Engineer: The target is the flagellar protein FliT from Paenibacillus: MDNVIDQLEEITQSIMVSLSHSSFEDLENFVEERQRIIDHINHLKLEKPITSEQFIRLQEILKCDPLILDKMLELKNEASNWLQQRGQAKVRSHAYEMVYTPDSILMDKKN
The starting antibody Fv, numbered sequentially along its heavy (H:) and light (L:) chains, is: VH: QVQLQESGPGLVKPSETLSLTCSISGVSISDDYGSWIRQSPGKGLEWIGYINPRGKINYNPSLKSRLTISVDTSKNQFSLKITSVTAADTAVYYCASGRFARLRVLGYWGQGTPVTVSS VL: EIVLTQSPATLSVSPGGRASLSCRASQSVDFFLSWYQQKPGQAPRLVIYGDSKLGTDISPRFSGSRSGTDFNLTISRMQSGDFAVYFCQQYFDRPATFGQGTKLEIK

Here is the predicted structure of the unmutated complex.
């Protein structure tokens, strides 16, 4: 578990250092790899509950999500505006519509 | 186009310090991390360590006491020093880098520089 | 540290054939395994990462798979440029480690 949280922390810190200079492709690659790591964390949680320390680590890492999402939306809007100015607004890239769901690993089923 | 190039002395005497520099072009080192890998004739590929632009360093524990990895953002370079070298440090040395989301995945490599430790 | 054991040491394949290379980890590395191609006098080149994802500009003739701690690299319709040494690498735990390589040569 800790090694997988380390991986999530490292990619998140890396994208945050360069967020202002990141291309949409850089953010797409980040979202894809992030989702694989989150899916793996959720799988591990089914076998062994995460500790309070691990939960706190995850919360701190995921605090970056709003900033990353804002940058993705910014780049999506810039690309849409550029295409509209050239009369290509109807040709939209699927890459700009990626779903970014930051909170799945912190959600537990309450019973 | 991201390109990495190693430079430094090809011959180092035993007990001295091996010092190598990796120059990066096509991207700022503040946007990527730097890794060092070596390949010896009989032992294959060995990971040495990496540094990110924020100064976080991870060394191979077996080498940690002799290693220094550092970055110079003004020159877009990062470097490796290994102290107290022996013949076991003879290898081709590579610098490598990954994209932001694939920090430990080595997507870009230099061409490698051979280093021989010999009297 | 995690040991990666590659097999076979050498594999001979006819052009147009199919190659399957094996890498076994001494303990779980989850999906944090990559494959590199190295030709004589050249640096390694990333082929597969995350057990199955293609590296940049890598042909879909390359594929990766995982079963537990066993990983495979498969190359379909072998071309002249595919004959090289292949290394697996785990990036799950520190230190990152490499397999000893499989030489893929023309039959």
């Amino acid at each position: 578990m800790d090694n997988v949280i380390d991986q999530l922390e490292e990619i998140t810190q890396s994208i945050m250092v360069s967020l202002s200079h990141s291309s949409f492709e850089d953010l797409e690659n980040f979202v894809e790899e992030r989702q694989r790591i989150i899916d793996h964390i959720n799988h591990l949680k089914l076998e062994k509950p995460i500790t309070s320390e691990q939960f706190i680590r995850l919360q701190e890492i995921l605090k970056c999500d709003p900033l990353i999402l804002d940058k993705m939306l910014e780049l999506k809007n810039e690309a849409s505006n550029w295409l509209q100015q050239r009369g290509q607004a109807k040709v939209r890239s699927h890459a700009y519509e990626m779903v970014y769901t930051p909170d799945s690993i912190l959600m537990d089923k309450k019973n | 186009q991201v390109q990495l190039q190693e430079s430094g002395p090809g011959l180092v005497k035993p007990s001295e310090t091996l010092s190598l520099t990796c120059s990066i072009s096509g991207v700022s080192i503040s946007d990527d991390y730097g890794s060092w890998i070596r390949q010896s004739p009989g032992k294959g590929l060995e990971w040495i360590g990496y540094i990110n632009p924020r100064g976080k360093i991870n060394y191979n524990p077996s080498l940690k006491s002799r290693l220094t990895i550092s970055v110079d953002t003004s020159k877009n370079q990062f470097s490796l020093k290994i102290t107290s070298v022996t013949a076991a440090d003879t290898a081709v040395y590579y610098c490598a880098s990954g994209r932001f989301a694939r920090l430990r995945v080595l997507g870009y490599w230099g061409q490698g520089t051979p280093v021989t430790v010999s009297s | 540290e995690i040991v990666l054991t590659q097999s076979p040491a050498t594999l001979s394949v006819s052009p147009g054939g199919r190659a399957s290379l094996s890498c076994r980890a001494s303990q779980s590395v989850d999906f944090f395994l990559s494959w590199y191609q190295q030709k004589p006098g050249q640096a390694p080149r990333l082929v597969i990462y995350g057990d199955s994802k293609l590296g940049t500009d890598i042909s879909p003739r390359f594929s990766g798979s995982r079963s537990g701690t066993d990983f495979n690299l498969t190359i379909s319709r072998m071309q002249s440029g595919d004959f090289a040494v292949y290394f697996c690498q785990q990036y799950f735990d520190r230190p990152a480690t490499f397999g000893q390589g499989t030489k893929l040569e023309i039959k």

Analyst: Every structure and outcome here is computed, and none comes from a binding measurement.

Engineer: The first step swaps S to I at position H:30 and Y to H at L:91. What happens?

Analyst: Expect a much weaker binder. H:S30 only grazes target V17 and S18, while L:Y91 makes a backbone hydrogen bond with target Q7. The variant has no reliable pose, so neither swap can be singled out.

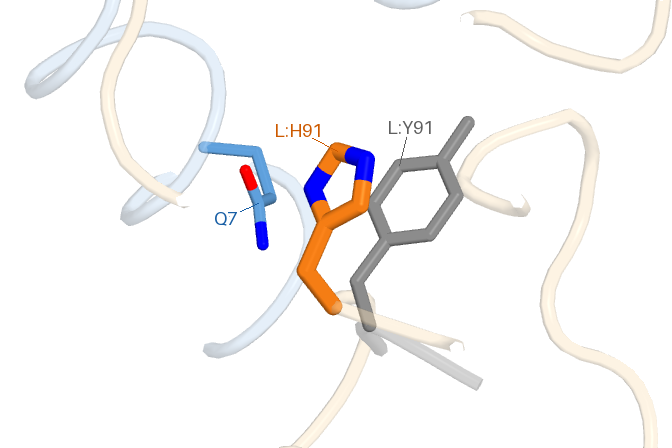
Y to H at L:91 beside target Q7, with the old side chain gray, the new one orange and target residues blue. Only one of the repeated predictions is pictured each time, with dashes for its possible hydrogen bonds; the text goes by what most predictions agree on, which may be fewer bonds.

Engineer: What about D to R at H:31, F to W at H:100 and F to L at L:32?

Analyst: That is expected to bind far more weakly. Originally H:D31 hydrogen-bonds to target S18, H:F100 rests on S14, I15, S18 and D26, and L:F32 covers V4, Q7 and I37. The new contacts are uncertain, but changing charge and bulk together may spoil the fit.

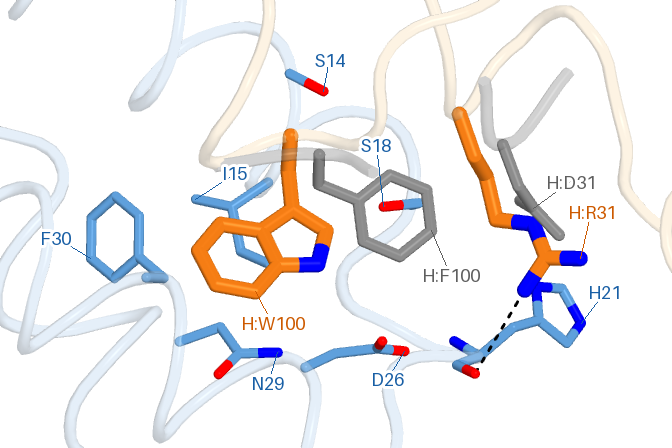
The H:100 and H:31 swaps near target S14, I15, S18 and D26.

Engineer: And R to H at H:104 alone, in CDR-H3?

Analyst: A much weaker binder is predicted. The arginine forms a salt bridge with target E10. No dependable pose emerges, but histidine, shorter and mostly neutral, probably cannot replace that pairing.

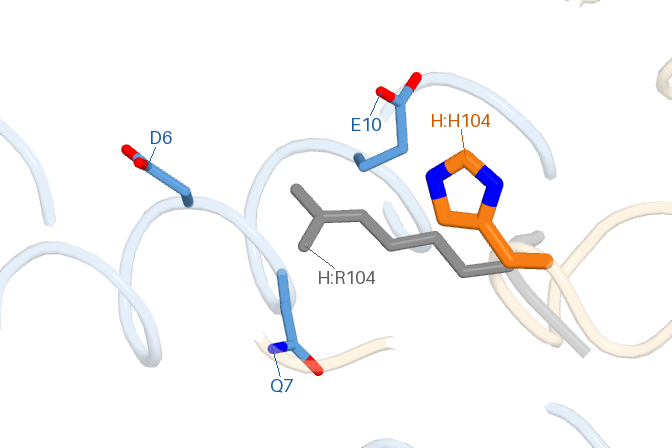
R to H at H:104 near target D6, Q7 and E10.

Engineer: How does R to Q at H:54, in CDR-H2, fare?

Analyst: Predicted binding is about unchanged, so the start stays. Arginine lies against target V17; glutamine keeps that contact, touches Q13 and hydrogen-bonds to its backbone. H:F100 loses S14, which may offset the gain.

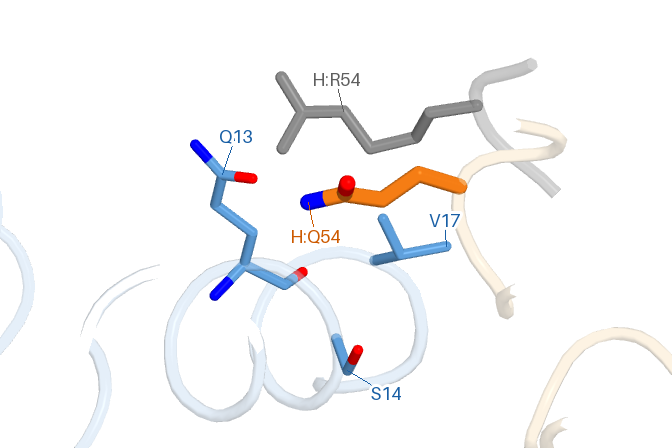
R to Q at H:54 beside target Q13, S14 and V17.

Engineer: Suppose we swap R to G at H:104 and F to I at L:92?

Analyst: It is expected to be a far weaker binder, with no trustworthy pose. L:F92 normally sits against target N3. Glycine cannot bridge to E10, which fits the histidine result, though the light-chain swap may contribute.

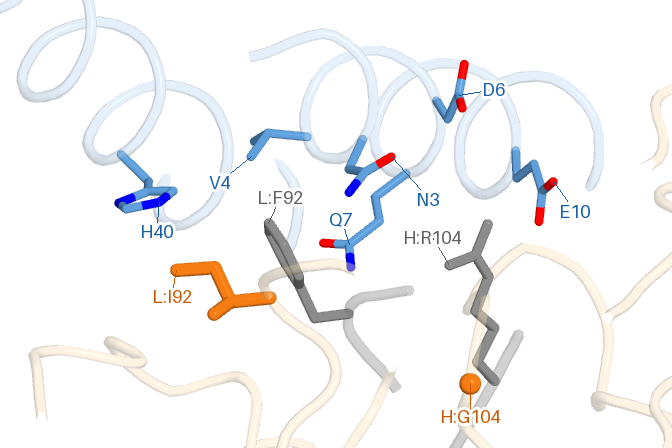
The L:92 and H:104 swaps near target N3, Q7 and E10.

Engineer: Next are D to A at H:31, D to K at L:30 and Y to E at L:91.

Analyst: Predicted binding falls sharply. The original residues hydrogen-bond to target S18, H40 and Q7, respectively. Every swap alters charge, and without a settled pose the cause stays open.

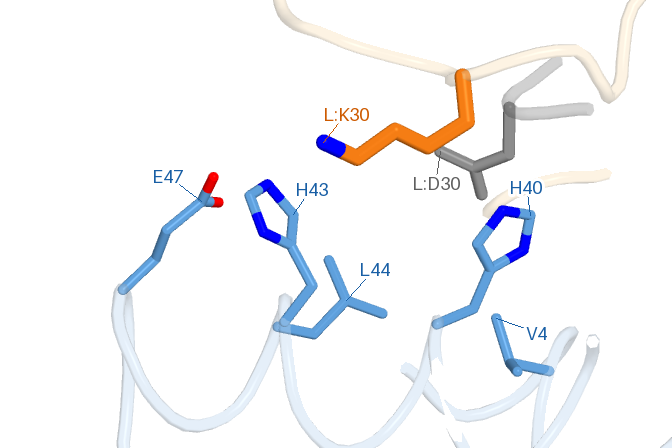
D to K at L:30 near target V4, H40 and L44.

Engineer: What of A to G at H:101 with R to I at H:102, within CDR-H3?

Analyst: The pair is expected to give a weaker binder. H:A101 nestles against target F30 and E33, while H:R102 just brushes N29. The variant cannot be placed reliably; losing a methyl group and a positive charge near an acidic surface could both matter.

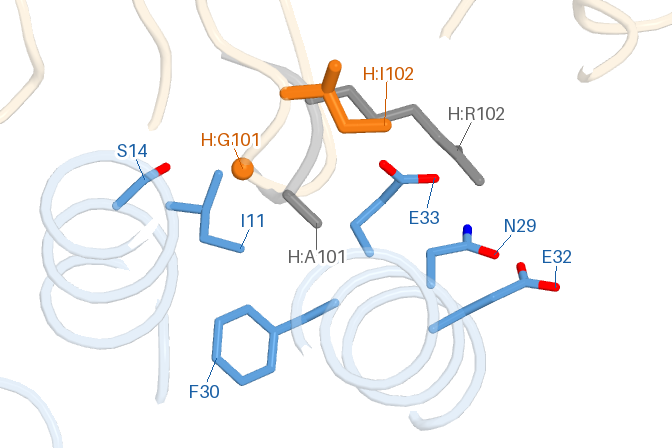
The H:101 and H:102 swaps near target N29, F30 and E33.

Engineer: And those same swaps plus F to E at L:31?

Analyst: This too is predicted to bind more weakly than the start. L:F31, in CDR-L1, lies across target R36, I37 and H40. The pose is again uncertain, and the accompanying swaps obscure the glutamate's effect.

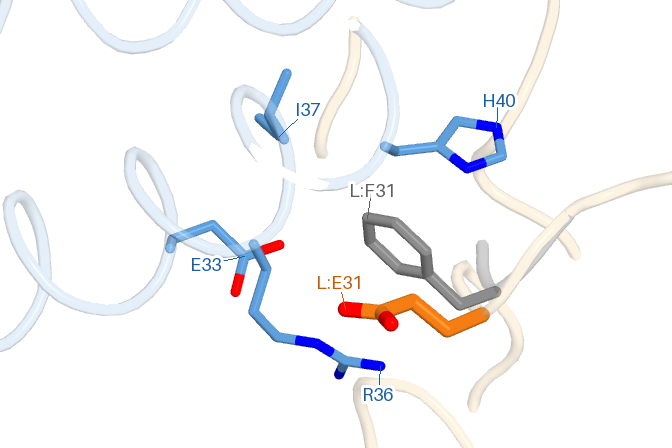
F to E at L:31, laid onto the earlier design's pose, near target R36, I37 and H40.

Engineer: What does G to Q at L:50, in CDR-L2, do?

Analyst: It should make a much weaker binder, by the predictions. The glycine backbone hydrogen-bonds to target R36. No clear pose results, but a side chain may crowd that close approach.

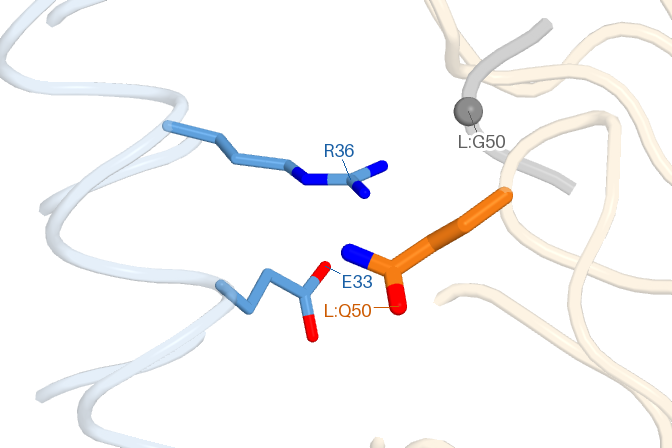
G to Q at L:50 beside target E33 and R36.

Engineer: How about F to I at H:100 alone?

Analyst: This is expected to be a stronger binder and becomes the best design so far. Isoleucine keeps none of phenylalanine's contacts steadily, and H:L103 leaves target E10. However, H:Y33 now hydrogen-bonds to the E10 backbone, H:P53 reaches V17 and H:A101 meets N29. The smaller side chain may let the loops settle better.

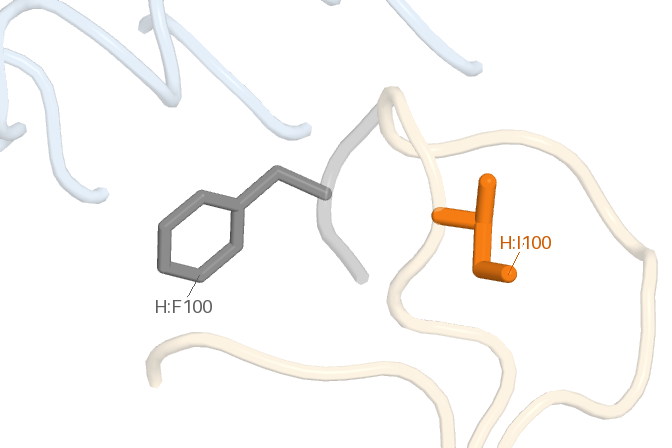
F to I at H:100, with the old binder laid onto the new pose and no target residue close enough to draw.

Engineer: From there, what about D to E at H:31, R to Y at H:54 and Y to K at L:49?

Analyst: Expect a far weaker binder. Beforehand, H:D31 touches target S18, H:R54 touches Q13, and the framework residue L:Y49 skims E33. With no credible new pose, the contacts don't explain the drop.

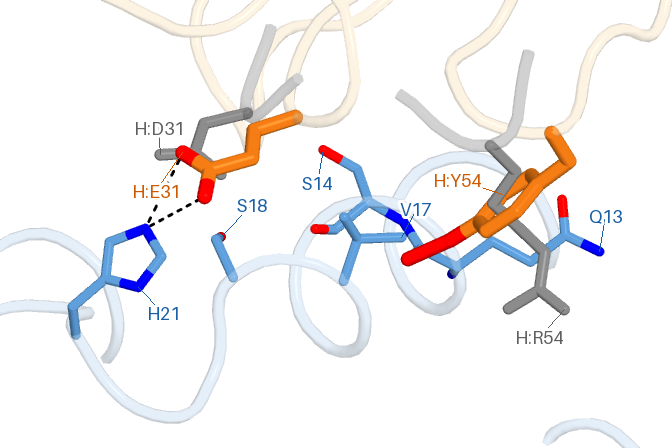
The H:54 and H:31 swaps near target Q13, V17 and S18.

Engineer: Take A to D at H:101, F to L at L:92 and D to E at L:93.

Analyst: Weaker binding is predicted. Alanine fits against target N29 and E33, whereas aspartate puts a negative charge beside E33, a likely source of repulsion. Both CDR-L3 positions loosen their hold on N3, and H:R99 loses its salt bridge to D26, so the cost may be shared.

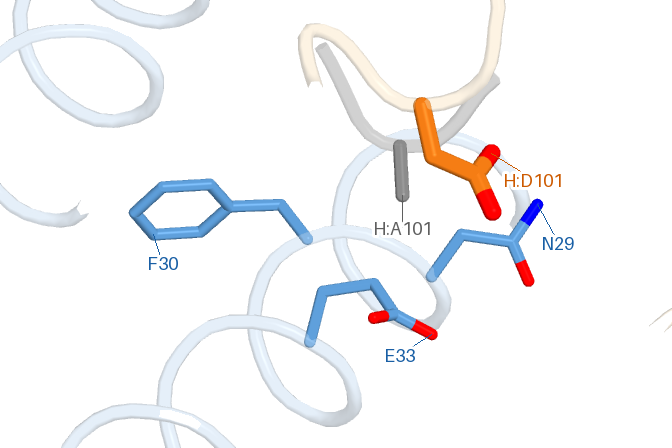
A to D at H:101 beside target N29, F30 and E33.

Engineer: What follows from L to F at H:103 and F to L at L:31?

Analyst: The result is expected to be a much weaker binder. The pose shifts: H:103 moves from target I11 and E33 to E10 and I11, while L:31 gives up I37 and H40 for E32, keeping R36. H:P53 also leaves S14 and V17. Either size change could be responsible.

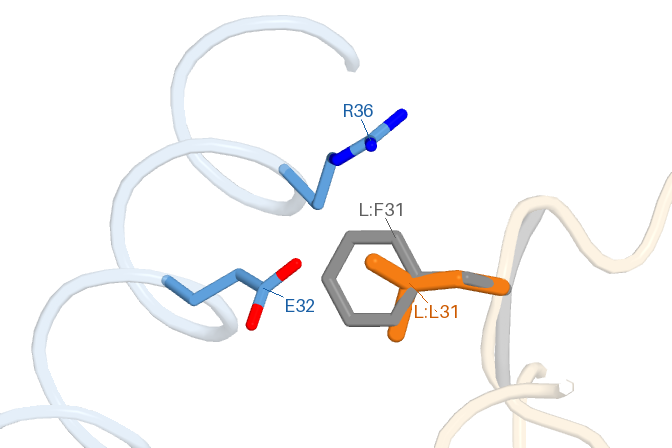
F to L at L:31 near target E32 and R36, with the old binder laid onto the new pose.

Engineer: And Y to H at H:33, R to P at H:102 and Y to R at L:49?

Analyst: They are predicted to weaken binding. In the best design so far, H:R102 reaches target I11 and I15, hydrogen-bonds to S14 and S18, and pairs with D26. Proline merely grazes E33, and H:33 loses its hydrogen bond to E10. The new salt bridge from L:R49 to E33 apparently cannot compensate.

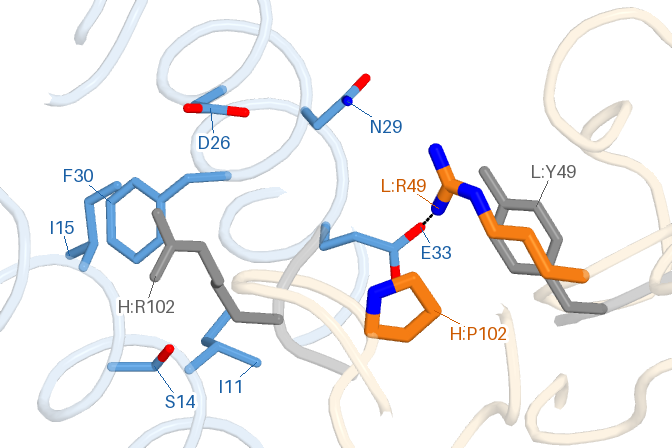
The H:102 and L:49 swaps near target S14, D26 and E33.

Engineer: What does F to E at L:31 do by itself?

Analyst: A weaker binder is expected. The ring's contacts with target R36, I37 and H40 vanish, glutamate finds no lasting partner, and the pose changes. Together with the leucine variant, this suggests the patch prefers a broad aromatic face.

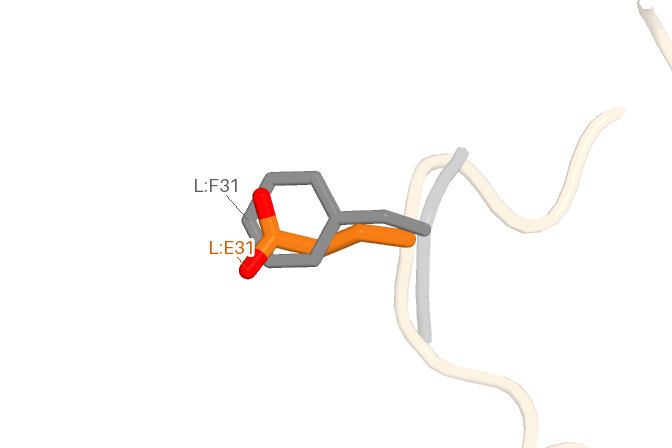
F to E at L:31, with the old binder laid onto the new pose and no target residue near enough to show.

Engineer: Consider R to Y at H:104, D to L at L:51 and S to A at L:52.

Analyst: That variant is expected to bind much more weakly, and its pose is unresolved. L:S52 hardly meets target R36, but H:R104 and L:D51 form salt bridges with E10 and R36. Removing their charges is the likely problem.

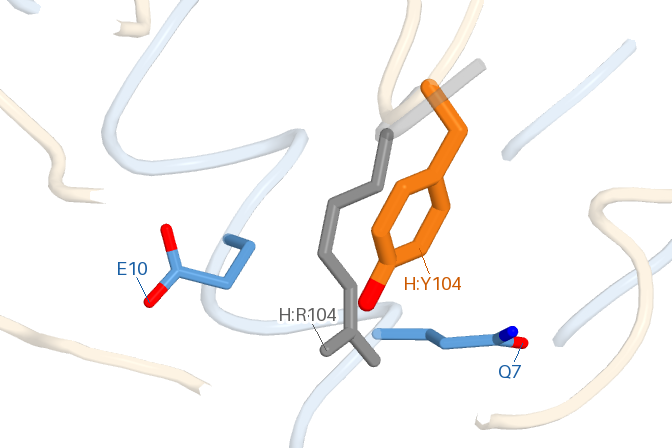
R to Y at H:104 beside target Q7 and E10.

Engineer: What about D to L at H:31, P to V at H:53 and F to L at L:92?

Analyst: We get what is expected to be a stronger binder, and all three swaps carry forward. H:31 lets go of target S18, valine keeps proline's contacts with S14 and V17, and L:92 adds V4 to N3. The pose shifts, bringing H:S30 to D26, H:R99 to E25 and H:I100 to S14, though H:Y33 loses E10. No single swap can take the credit.

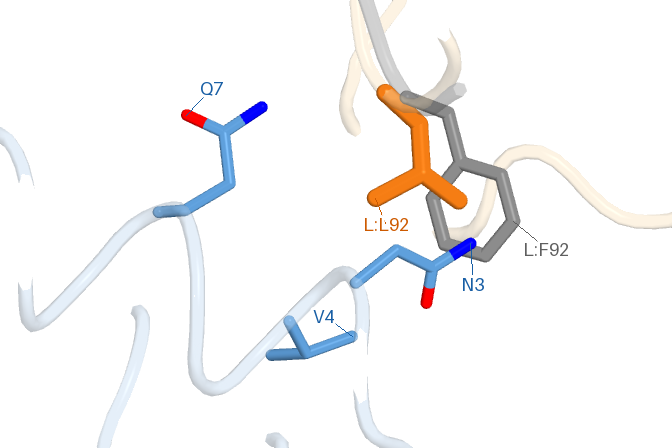
F to L at L:92 beside target N3, V4 and Q7.

Engineer: On that design, how do Y to L at H:33 and L to P at H:103 fare?

Analyst: Binding is predicted to strengthen, so both are kept. H:33 has no steady target contact before or after. H:103 stays on target E10 and trades S14 for I11, while L:K53 loses both its salt bridge to E32 and its like-charge approach to R36. Proline may stiffen CDR-H3 helpfully, but the contacts don't settle the cause.

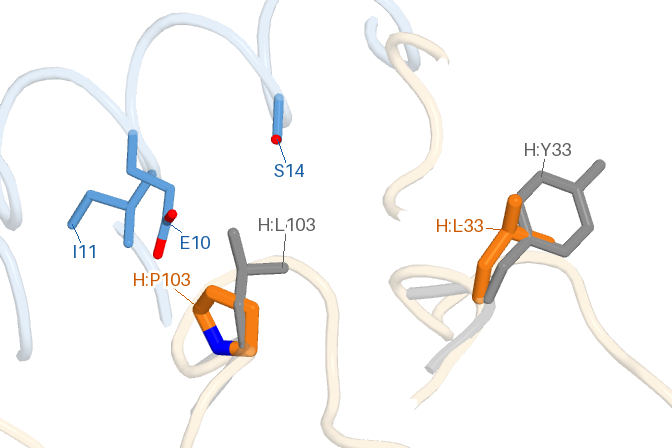
The H:103 and H:33 swaps, with target E10, I11 and S14.

Engineer: Which design is best overall?

Analyst: That last one, which is expected to be a far stronger binder than the start and has a confidently modelled interface: VH: QVQLQESGPGLVKPSETLSLTCSISGVSISLDLGSWIRQSPGKGLEWIGYINVRGKINYNPSLKSRLTISVDTSKNQFSLKITSVTAADTAVYYCASGRIARPRVLGYWGQGTPVTVSS VL: EIVLTQSPATLSVSPGGRASLSCRASQSVDFFLSWYQQKPGQAPRLVIYGDSKLGTDISPRFSGSRSGTDFNLTISRMQSGDFAVYFCQQYLDRPATFGQGTKLEIK

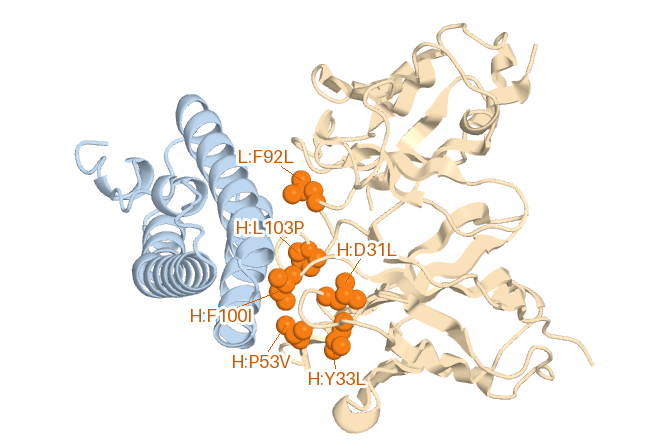
The final complex, with the target pale blue, the binder pale orange and side chains that differ from the start as orange spheres.

Engineer: So what does this target want from a binder?

Analyst: The predictions favor positive charge facing the acidic residues of its helices: H:R104 and L:R94 at target E10, H:R99 at D26, and H:R102 at E32 and E33. Between these they favor compact nonpolar residues, with H:I100 on S14, I15 and D26, H:A101 on N29 and F30, and H:P103 on E10 and I11. Of those, only the isoleucine's benefit is isolated.

On the light chain, they favor aromatic L:F31 over target R36, I37 and H40, with L:F32 on V4, Q7 and I37. Glycine at L:50 and aspartate at L:51 hold R36, while L:D30, L:Y91 and L:D93 hydrogen-bond to H40, Q7 and N3.

The predictions argue most clearly against replacing H:R104, putting glutamate at L:31 or adding a large side chain at L:50. An acid at H:101, beside target E33, also looks unfavorable, though it appears only alongside other swaps.